Interviewer: The target is a bacterial DUF4258 domain-containing protein: MHQRKISADEIKEVLTEGEIIEEYPGDRPFQTRLLLGYTKKGRSLHTVVAVGPEAPMLWVITVYEPDPKEWEEGLKKRRKEQ

The starting nanobody, numbered sequentially along its chain: QVQLVESGGGLVQAGGSLRLSCTASGRTLSNFAVAWFRQAPGKEREFLATVFVSIGLIYYMDSVKGRFTISRDKGKNTVYLQMDSLKPEDTAVYYCTARDVRGGPEYYWGQGTQVTVSS

Structure prediction before any mutation:
Amino acid sequence: MHQRKISADEIKEVLTEGEIIEEYPGDRPFQTRLLLGYTKKGRSLHTVVAVGPEAPMLWVITVYEPDPKEWEEGLKKRRKEQ
Amino acid sequence: QVQLVESGGGLVQAGGSLRLSCTASGRTLSNFAVAWFRQAPGKEREFLATVFVSIGLIYYMDSVKGRFTISRDKGKNTVYLQMDSLKPEDTAVYYCTARDVRGGPEYYWGQGTQVTVSS
């Protein structure tokens, strides 16, 4: 499998313009969130961020192109397993 | 499926040290958040420390900061808790837990390992 590299600029685009599609407020001490965003060239990315417990600190934990076999059209909802 | 197994517990004198291990099988921990908890008899389960394995982001509760150190060995699919300067109040069953940060809300738990600190 060949996967294209994801640049810092592309990650910034998702952080700036992306949509939160899943939240896990029960995670402690860092709440994690899953973001969906599109780069300026239309590339679809998922980014997992951790939100710090006190200061408004945000950490990028992982970034990836979502697999359409695992996500419904629109890339916001997980497909049911068969 | 991920199975977690804790080991390294035992009896130790106050001021001593132990290293706990949390070894995973089934899947690698590379996209997991792994945490350590403990529960003493008659007390609620207490969160101690966490690591996001992918980037090494670590947090410690004040009660253990400076005495406990969390680390990871990706090659052995293991997260460690080094416990130094142990006190009798550290006596508890210690548990590791893990959640795939790319996955849904499922948390995996180990069976726990007993740590007893004598004065």
């Amino acid at each position: 499998m060949h996967q294209r590299k994801i640049s810092a600029d592309e990650i910034k685009e998702v952080l700036t313009e992306g949509e939160i599609i899943e939240e896990y407020p029960g995670d402690r001490p860092f709440q994690t969130r899953l973001l969906l965003g599109y780069t300026k060239k239309g590339r679809s990315l998922h980014t997992v961020v951790a939100v710090g417990p006190e200061a408004p600190m945000l950490w990028v934990i992982t970034v990836y192109e979502p697999d359409p076999k695992e996500w419904e059209e629109g890339l916001k909802k997980r497909r049911k397993e068969q | 499926q991920v199975q977690l197994v804790e080991s390294g517990g035992g009896l130790v004198q106050a001021g001593g040290s132990l290293r706990l291990s949390c070894t995973a099988s089934g899947r690698t921990l590379s996209n997991f958040a792994v945490a350590w908890f403990r529960q003493a008899p008659g007390k609620e389960r207490e969160f101690l420390a966490t690591v996001f394995v992918s980037i090494g982001l670590i947090y410690y509760m004040d009660s253990v900061k400076g005495r406990f150190t969390i680390s990871r060995d990706k090659g052995k699919n293991t997260v460690y808790l080094q416990m130094d300067s142990l006190k009798p109040e550290d006596t508890a069953v210690y548990y590791c837990t893990a959640r795939d940060v790319r996955g849904g809300p499922e948390y995996y738990w180990g069976q726990g390992t007993q740590v007893t600190v004598s004065s």

Designer: All structures and effects on binding here are model predictions, with nothing measured in an assay.

Interviewer: What happens with F52T and L57Y, both in the binder's CDR2 loop?

Designer: Computed binding goes down sharply. In the starting design, F52 rests against the target's F30, T32, A50 and I61, and L57 against its F30 and W59. The variant has no reliable pose, but a small, polar threonine would probably cover this largely hydrophobic patch poorly.

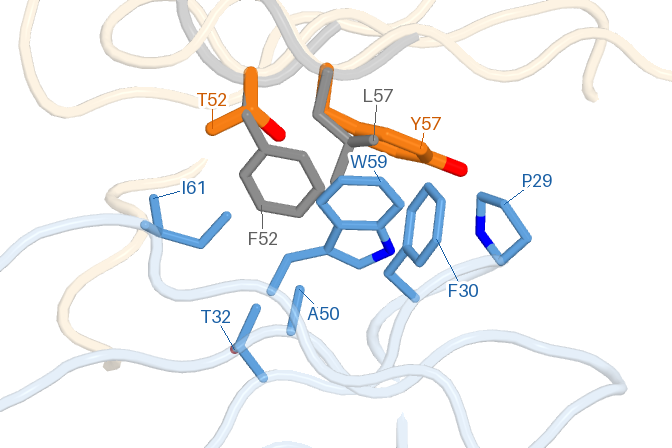
F52T and L57Y are overlaid on the earlier pose near target F30, W59 and I61, with old side chains gray, new ones orange and target residues blue. Only one of the repeated predictions is pictured each time, with dashes for its possible hydrogen bonds; the description keeps to bonds found in a majority of the models.

Interviewer: And F52I with S54Y, in the same loop?

Designer: The predicted effect is strongly negative, with no trustworthy pose. Isoleucine is hydrophobic but lacks F52's flat ring, while tyrosine adds bulk where S54 hydrogen-bonds to the backbone of target I61. Either could be responsible.

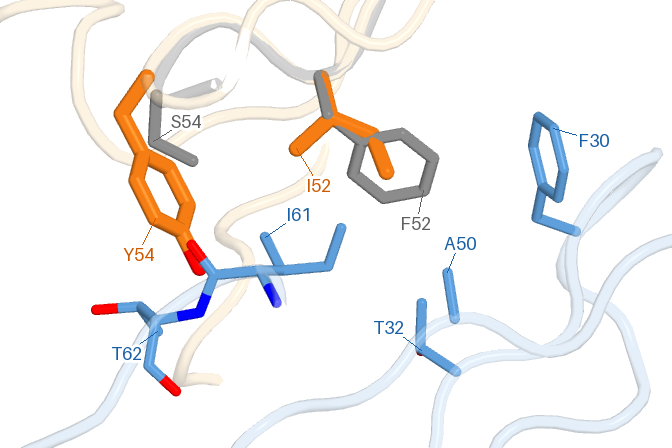
F52I and S54Y are overlaid on the earlier pose near target F30, I61 and T62.

Interviewer: What about F52L with G103R, in CDR3?

Designer: Computed binding drops steeply, and the model cannot place the binder with confidence. Leucine may not span F52's patch. G103 only grazes target R78, and an arginine there could bring like charges together.

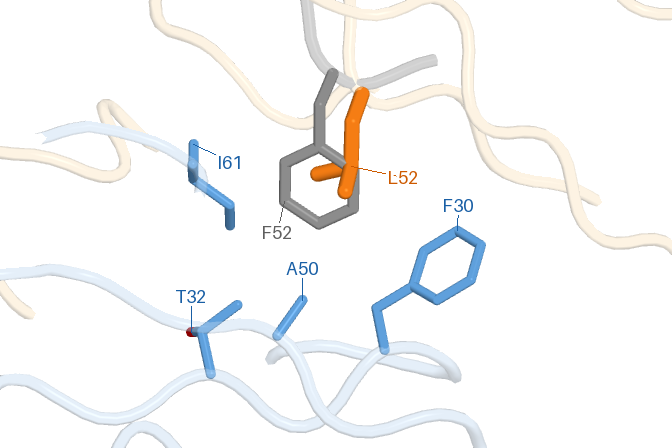
F52L is shown with target F30, T32, A50 and I61.

Interviewer: How do S54N and I55V fare in CDR2?

Designer: Computed binding is essentially unchanged, so the starting design remains the current lead. N54 keeps the hydrogen bond to the backbone of target I61, and the shorter V55 still leans on that residue. Both appear to do their predecessors' jobs.

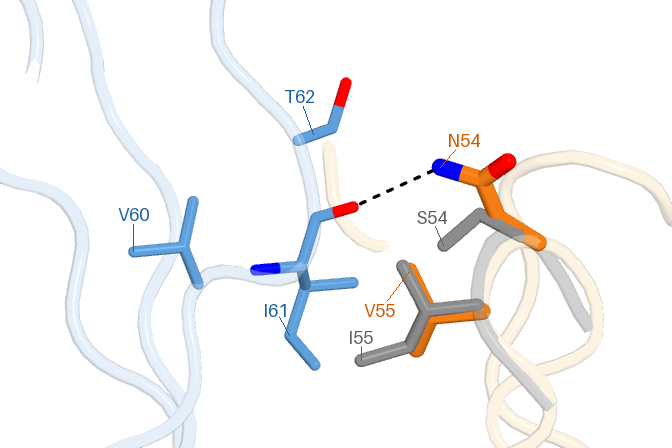
S54N and I55V are shown with target V60, I61 and T62.

Interviewer: Next, F52A and G103E?

Designer: There is a large negative predicted effect and no dependable pose. Alanine removes the ring that meets target F30 and I61, probably leaving a gap. Glutamate could in principle pair with target R78, but its own effect can't be separated out.

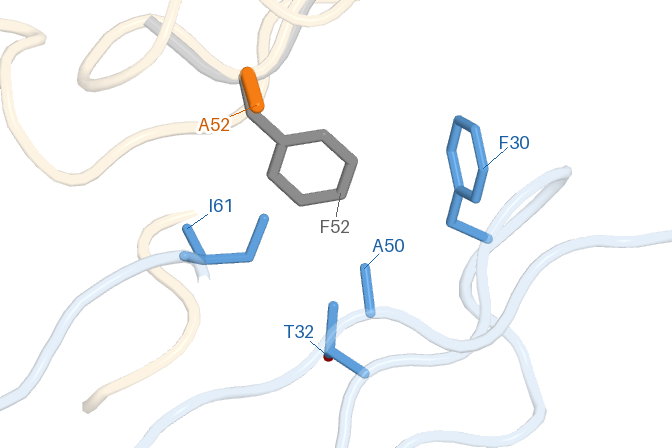
F52A is overlaid on the earlier pose near target F30, T32, A50 and I61.

Interviewer: What does Y59R in CDR2 do alongside R102W in CDR3?

Designer: Computed binding goes down, and the pose becomes uncertain. Y59 lies against the target's P29, F30 and P53, nonpolar rings that may suit a charged arginine less well. R102 contacts target T62 and Y64, and its backbone hydrogen-bonds to R78; a rigid tryptophan might disturb that arrangement.

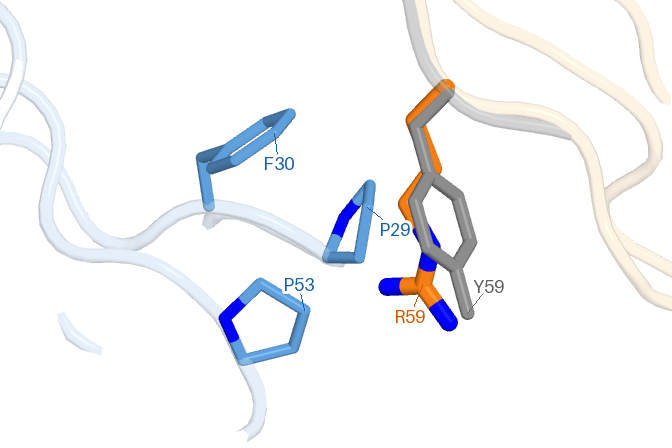
Y59R is overlaid on the earlier pose near target P29, F30 and P53.

Interviewer: And F52I paired with L57K?

Designer: The predicted effect is heavily negative, and no convincing pose emerges. Besides losing the ring at 52, the binder gains a charge where L57 meets target F30 and W59. Shielding that charge from water could be costly.

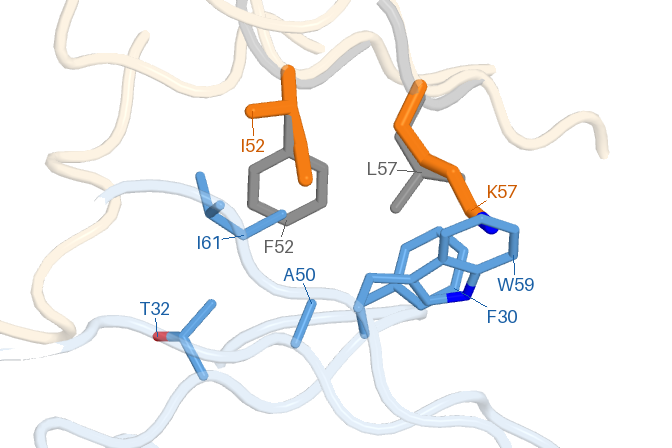
F52I and L57K are overlaid on the earlier pose near target F30, W59 and I61.

Interviewer: How about Y59W with R99K, in CDR3?

Designer: The predicted effect is about neutral, and the current lead stays. The binder's tryptophan keeps tyrosine's contacts with target P29, F30 and P53 and adds E54. K99 preserves the salt bridge to target D27 and touches Y24, though the hydrogen bond to T32 goes. Retaining a ring and a positive charge seems sufficient here.

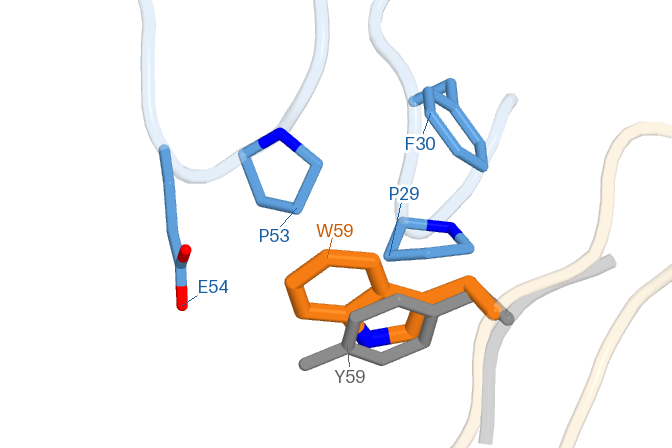
Y59W is shown with target P29, F30, P53 and E54.

Interviewer: What comes of T50V and S54T in CDR2?

Designer: Computed binding goes up, making this the current lead. V50 keeps contact with target F30 but leaves P29. T54 retains the backbone hydrogen bond to target I61 and now also nestles against it, plausibly through its extra methyl group. The binder's V101 shifts from target V48 to I61 and T62, and R99 loses its bond to T32. Neither mutation can take sole credit.

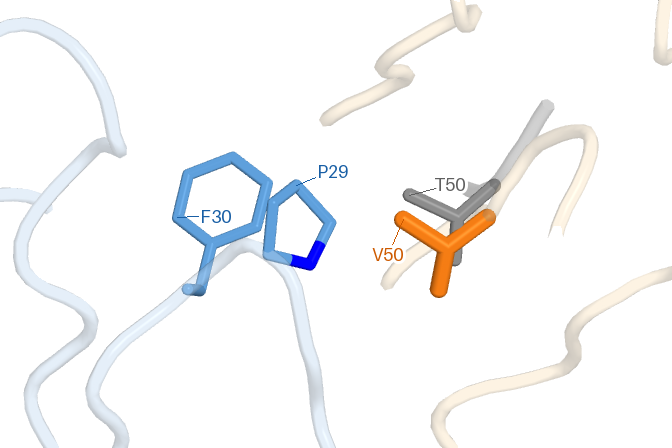
T50V is shown with target P29 and F30.

Interviewer: On that design, what about I55L and R102Y?

Designer: Computed binding falls a long way, leaving no credible pose. In the current lead, I55 fits against target W59 and I61, while R102 touches Y64 and hydrogen-bonds to T62 and, through its backbone, R78. Leucine's different branching or the loss of arginine's flexible reach could explain it.

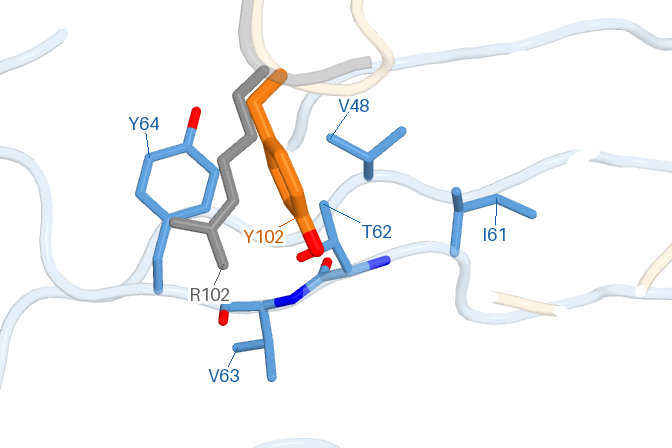
R102Y is overlaid on the earlier pose near target I61, T62 and Y64.

Interviewer: And A33Y, in CDR1, with G103L?

Designer: The predicted effect is positive, and both mutations join the current lead. A33 has no consistent target contact, whereas Y33 lies against target D27 and R28 and hydrogen-bonds to R28's backbone. L103 only brushes target R78, giving up the backbone hydrogen bond G103 makes in the preceding lead. The contacts suggest that tyrosine's reach drives the gain, though it isn't tested alone.

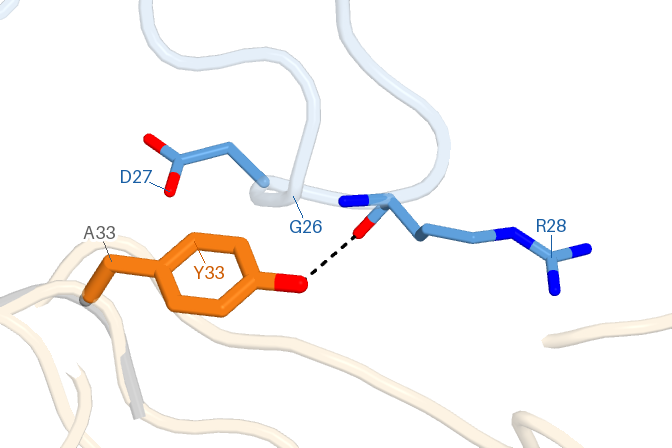
A33Y is shown with target G26, D27 and R28.

Interviewer: What follows from F52Y with R99K?

Designer: Computed binding goes down markedly. F52 now touches target D27, F30, A50 and I61; Y52 keeps only F30 and I61. K99 holds the salt bridge to target D27 but loses Y24. Since lysine is tolerated in an earlier pairing, I suspect the added hydroxyl at 52 fits poorly.

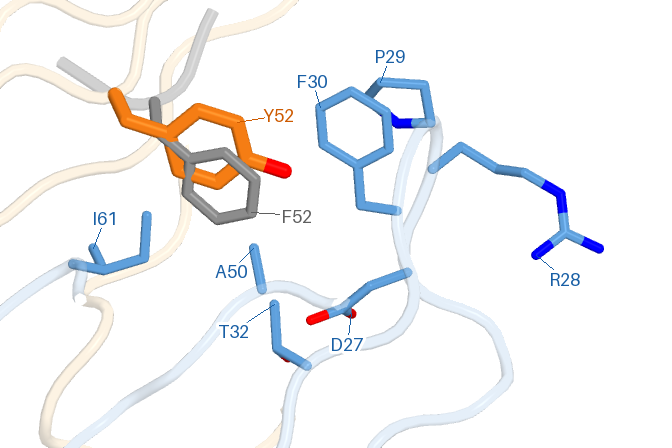
F52Y is shown with target D27, F30, A50 and I61.

Interviewer: How does L57Y do with P105M, in CDR3?

Designer: The predicted effect is negative and large. Y57 keeps target W59 but loses F30, and M105 gives up proline's faint contact with target Y24. The binder shifts, pulling Y33 off target D27 and R28. Extra bulk at 57 or a looser CDR3 might be the cause.

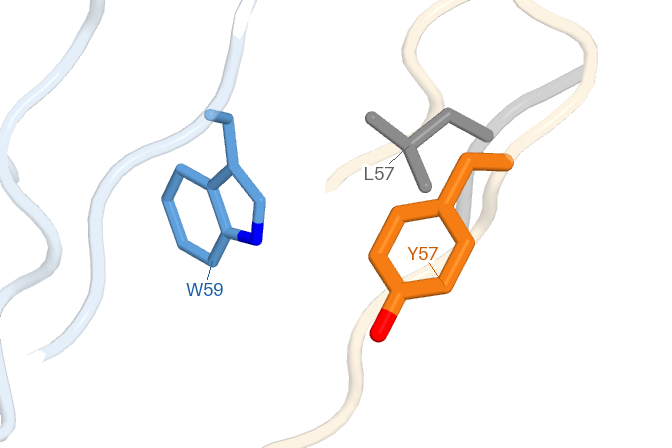
L57Y is shown near target W59, with the old binder overlaid on the new pose.

Interviewer: What about Y33L and L57W?

Designer: Down goes computed binding, by a wide margin. L33 loses tyrosine's contacts with target D27 and R28 and merely skims F30; its side chain cannot hydrogen-bond. The pose moves, and W57 finds no stable partner, suggesting tryptophan is too large for leucine's place beside target F30 and W59.

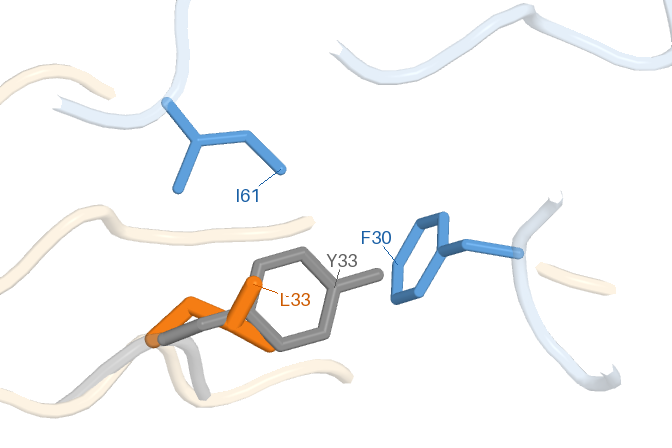
Y33L is shown near target F30 and I61, with the old binder overlaid on the new pose.

Interviewer: And Y33L with Y59L?

Designer: Computed binding declines steeply. L33 touches target D27 but loses R28 and the hydrogen bond. L59 keeps target F30 and picks up W59, yet leaves P29 and P53. Leucine seems to lack the reach of tyrosine at both sites.

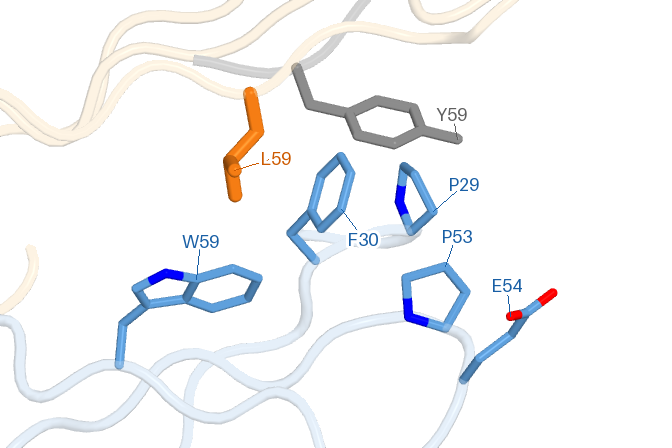
Y59L is shown with target P29, F30, P53 and W59.

Interviewer: What happens with R99Y and Y107L in CDR3?

Designer: The predicted effect is severely negative, with no reliable pose. R99 forms the salt bridge to target D27, while Y107 hydrogen-bonds to D27 and to the backbone of G26 and D27. Removing both the charge and that hydroxyl probably leaves the acidic loop short of partners.

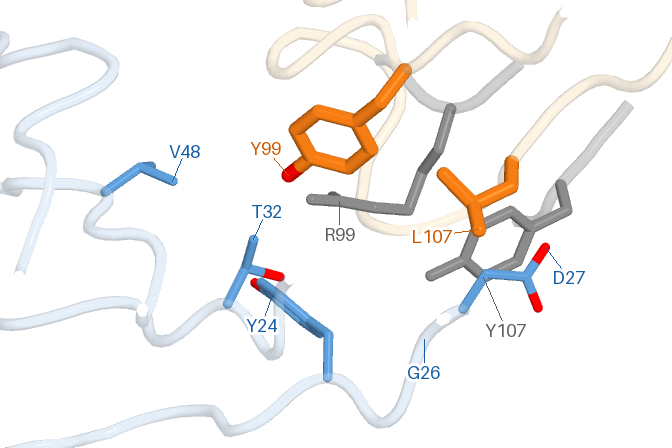
R99Y and Y107L are shown with target Y24, G26 and D27.

Interviewer: How about V50T with E106I, in CDR3?

Designer: Computed binding rises, and this becomes the current lead. V50 has come to barely reach target R28, P29 and F30, whereas the restored threonine sits against F30. Position 106 has no lasting target contact as either residue. P105 settles against target Y24, but T54 loses its hydrogen bond to I61. These small shifts don't clearly explain the gain.

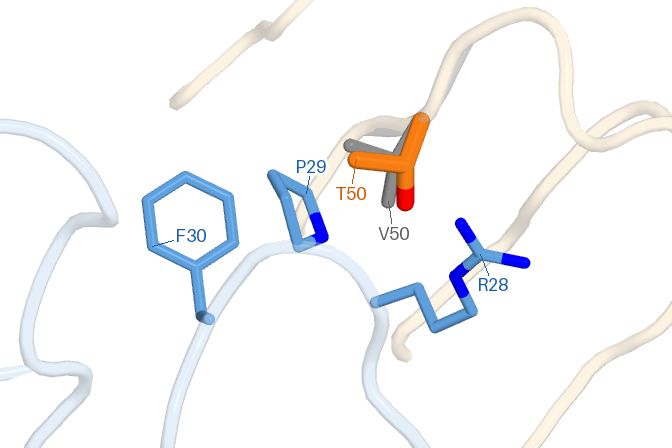
V50T is shown with target R28, P29 and F30.

Interviewer: And L57W with R99L?

Designer: A strongly negative effect is predicted, and the pose is unresolved. Leucine cannot replace R99's salt bridge to target D27, and tryptophan may crowd the spot where L57 meets target F30 and W59.

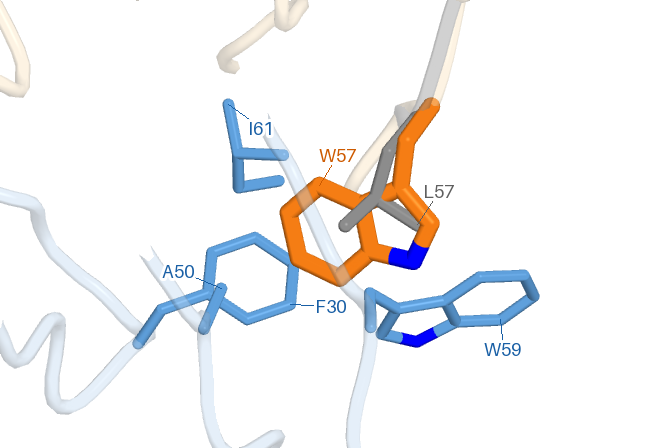
L57W is overlaid on the earlier pose near target F30, W59 and I61.

Interviewer: What do R99F and P105Y do?

Designer: Computed binding goes down greatly, with no pose to trust. Both original residues touch target Y24. Aromatic rings could in principle stack there, but the salt bridge to D27 and proline's restraint on the loop would be lost, which may matter more.

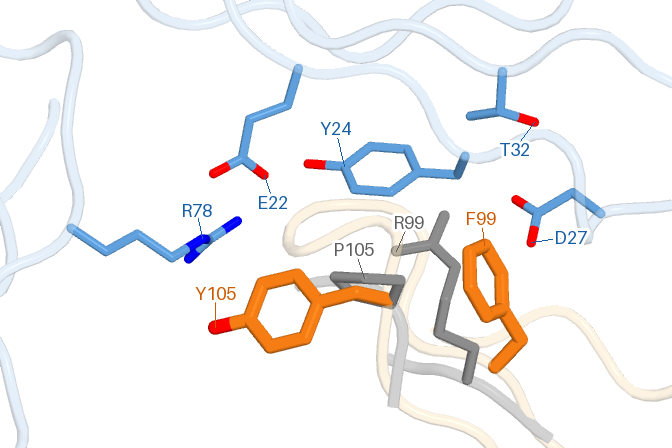
R99F and P105Y are overlaid on the earlier pose near target Y24, D27 and T32.

Interviewer: Which design comes out best overall?

Designer: The one from the V50T and E106I round. It differs from the start by A33Y, S54T, G103L and E106I, with a confidently modelled interface and much higher computed binding.

Its sequence is: QVQLVESGGGLVQAGGSLRLSCTASGRTLSNFYVAWFRQAPGKEREFLATVFVTIGLIYYMDSVKGRFTISRDKGKNTVYLQMDSLKPEDTAVYYCTARDVRLGPIYYWGQGTQVTVSS

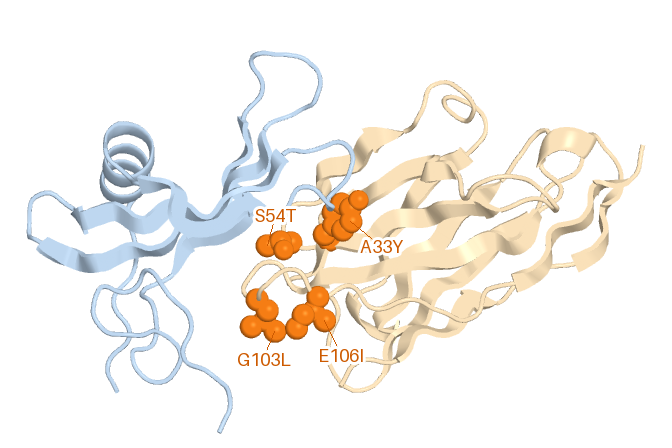
The final complex has the target in pale blue, the binder in pale orange and side chains that differ from the start as orange spheres.

Interviewer: So what does this target want from a binder?

Designer: The predictions favor close hydrophobic cover of the target's F30, A50, W59 and I61, supplied by the binder's F52, I55 and L57, with compact threonines at 50 and 54 and V101 alongside. They also favor an aromatic ring at binder position 59, against target P29, F30 and P53.

The target's loop around D27 appears to want polar partners: a positive charge at binder position 99, and tyrosines at 33 and 107 that both pack and hydrogen-bond. Around these, framework F47 meets target R28 and P29, P105 meets Y24, and R102 meets Y64 and R78.

Mutations all come in pairs, so individual causes remain inferences. Still, the predictions argue against replacing F52, even with tyrosine, putting bulk or charge at 57, removing the rings at 33 or 59, adding a ring at 102, or neutralizing 99.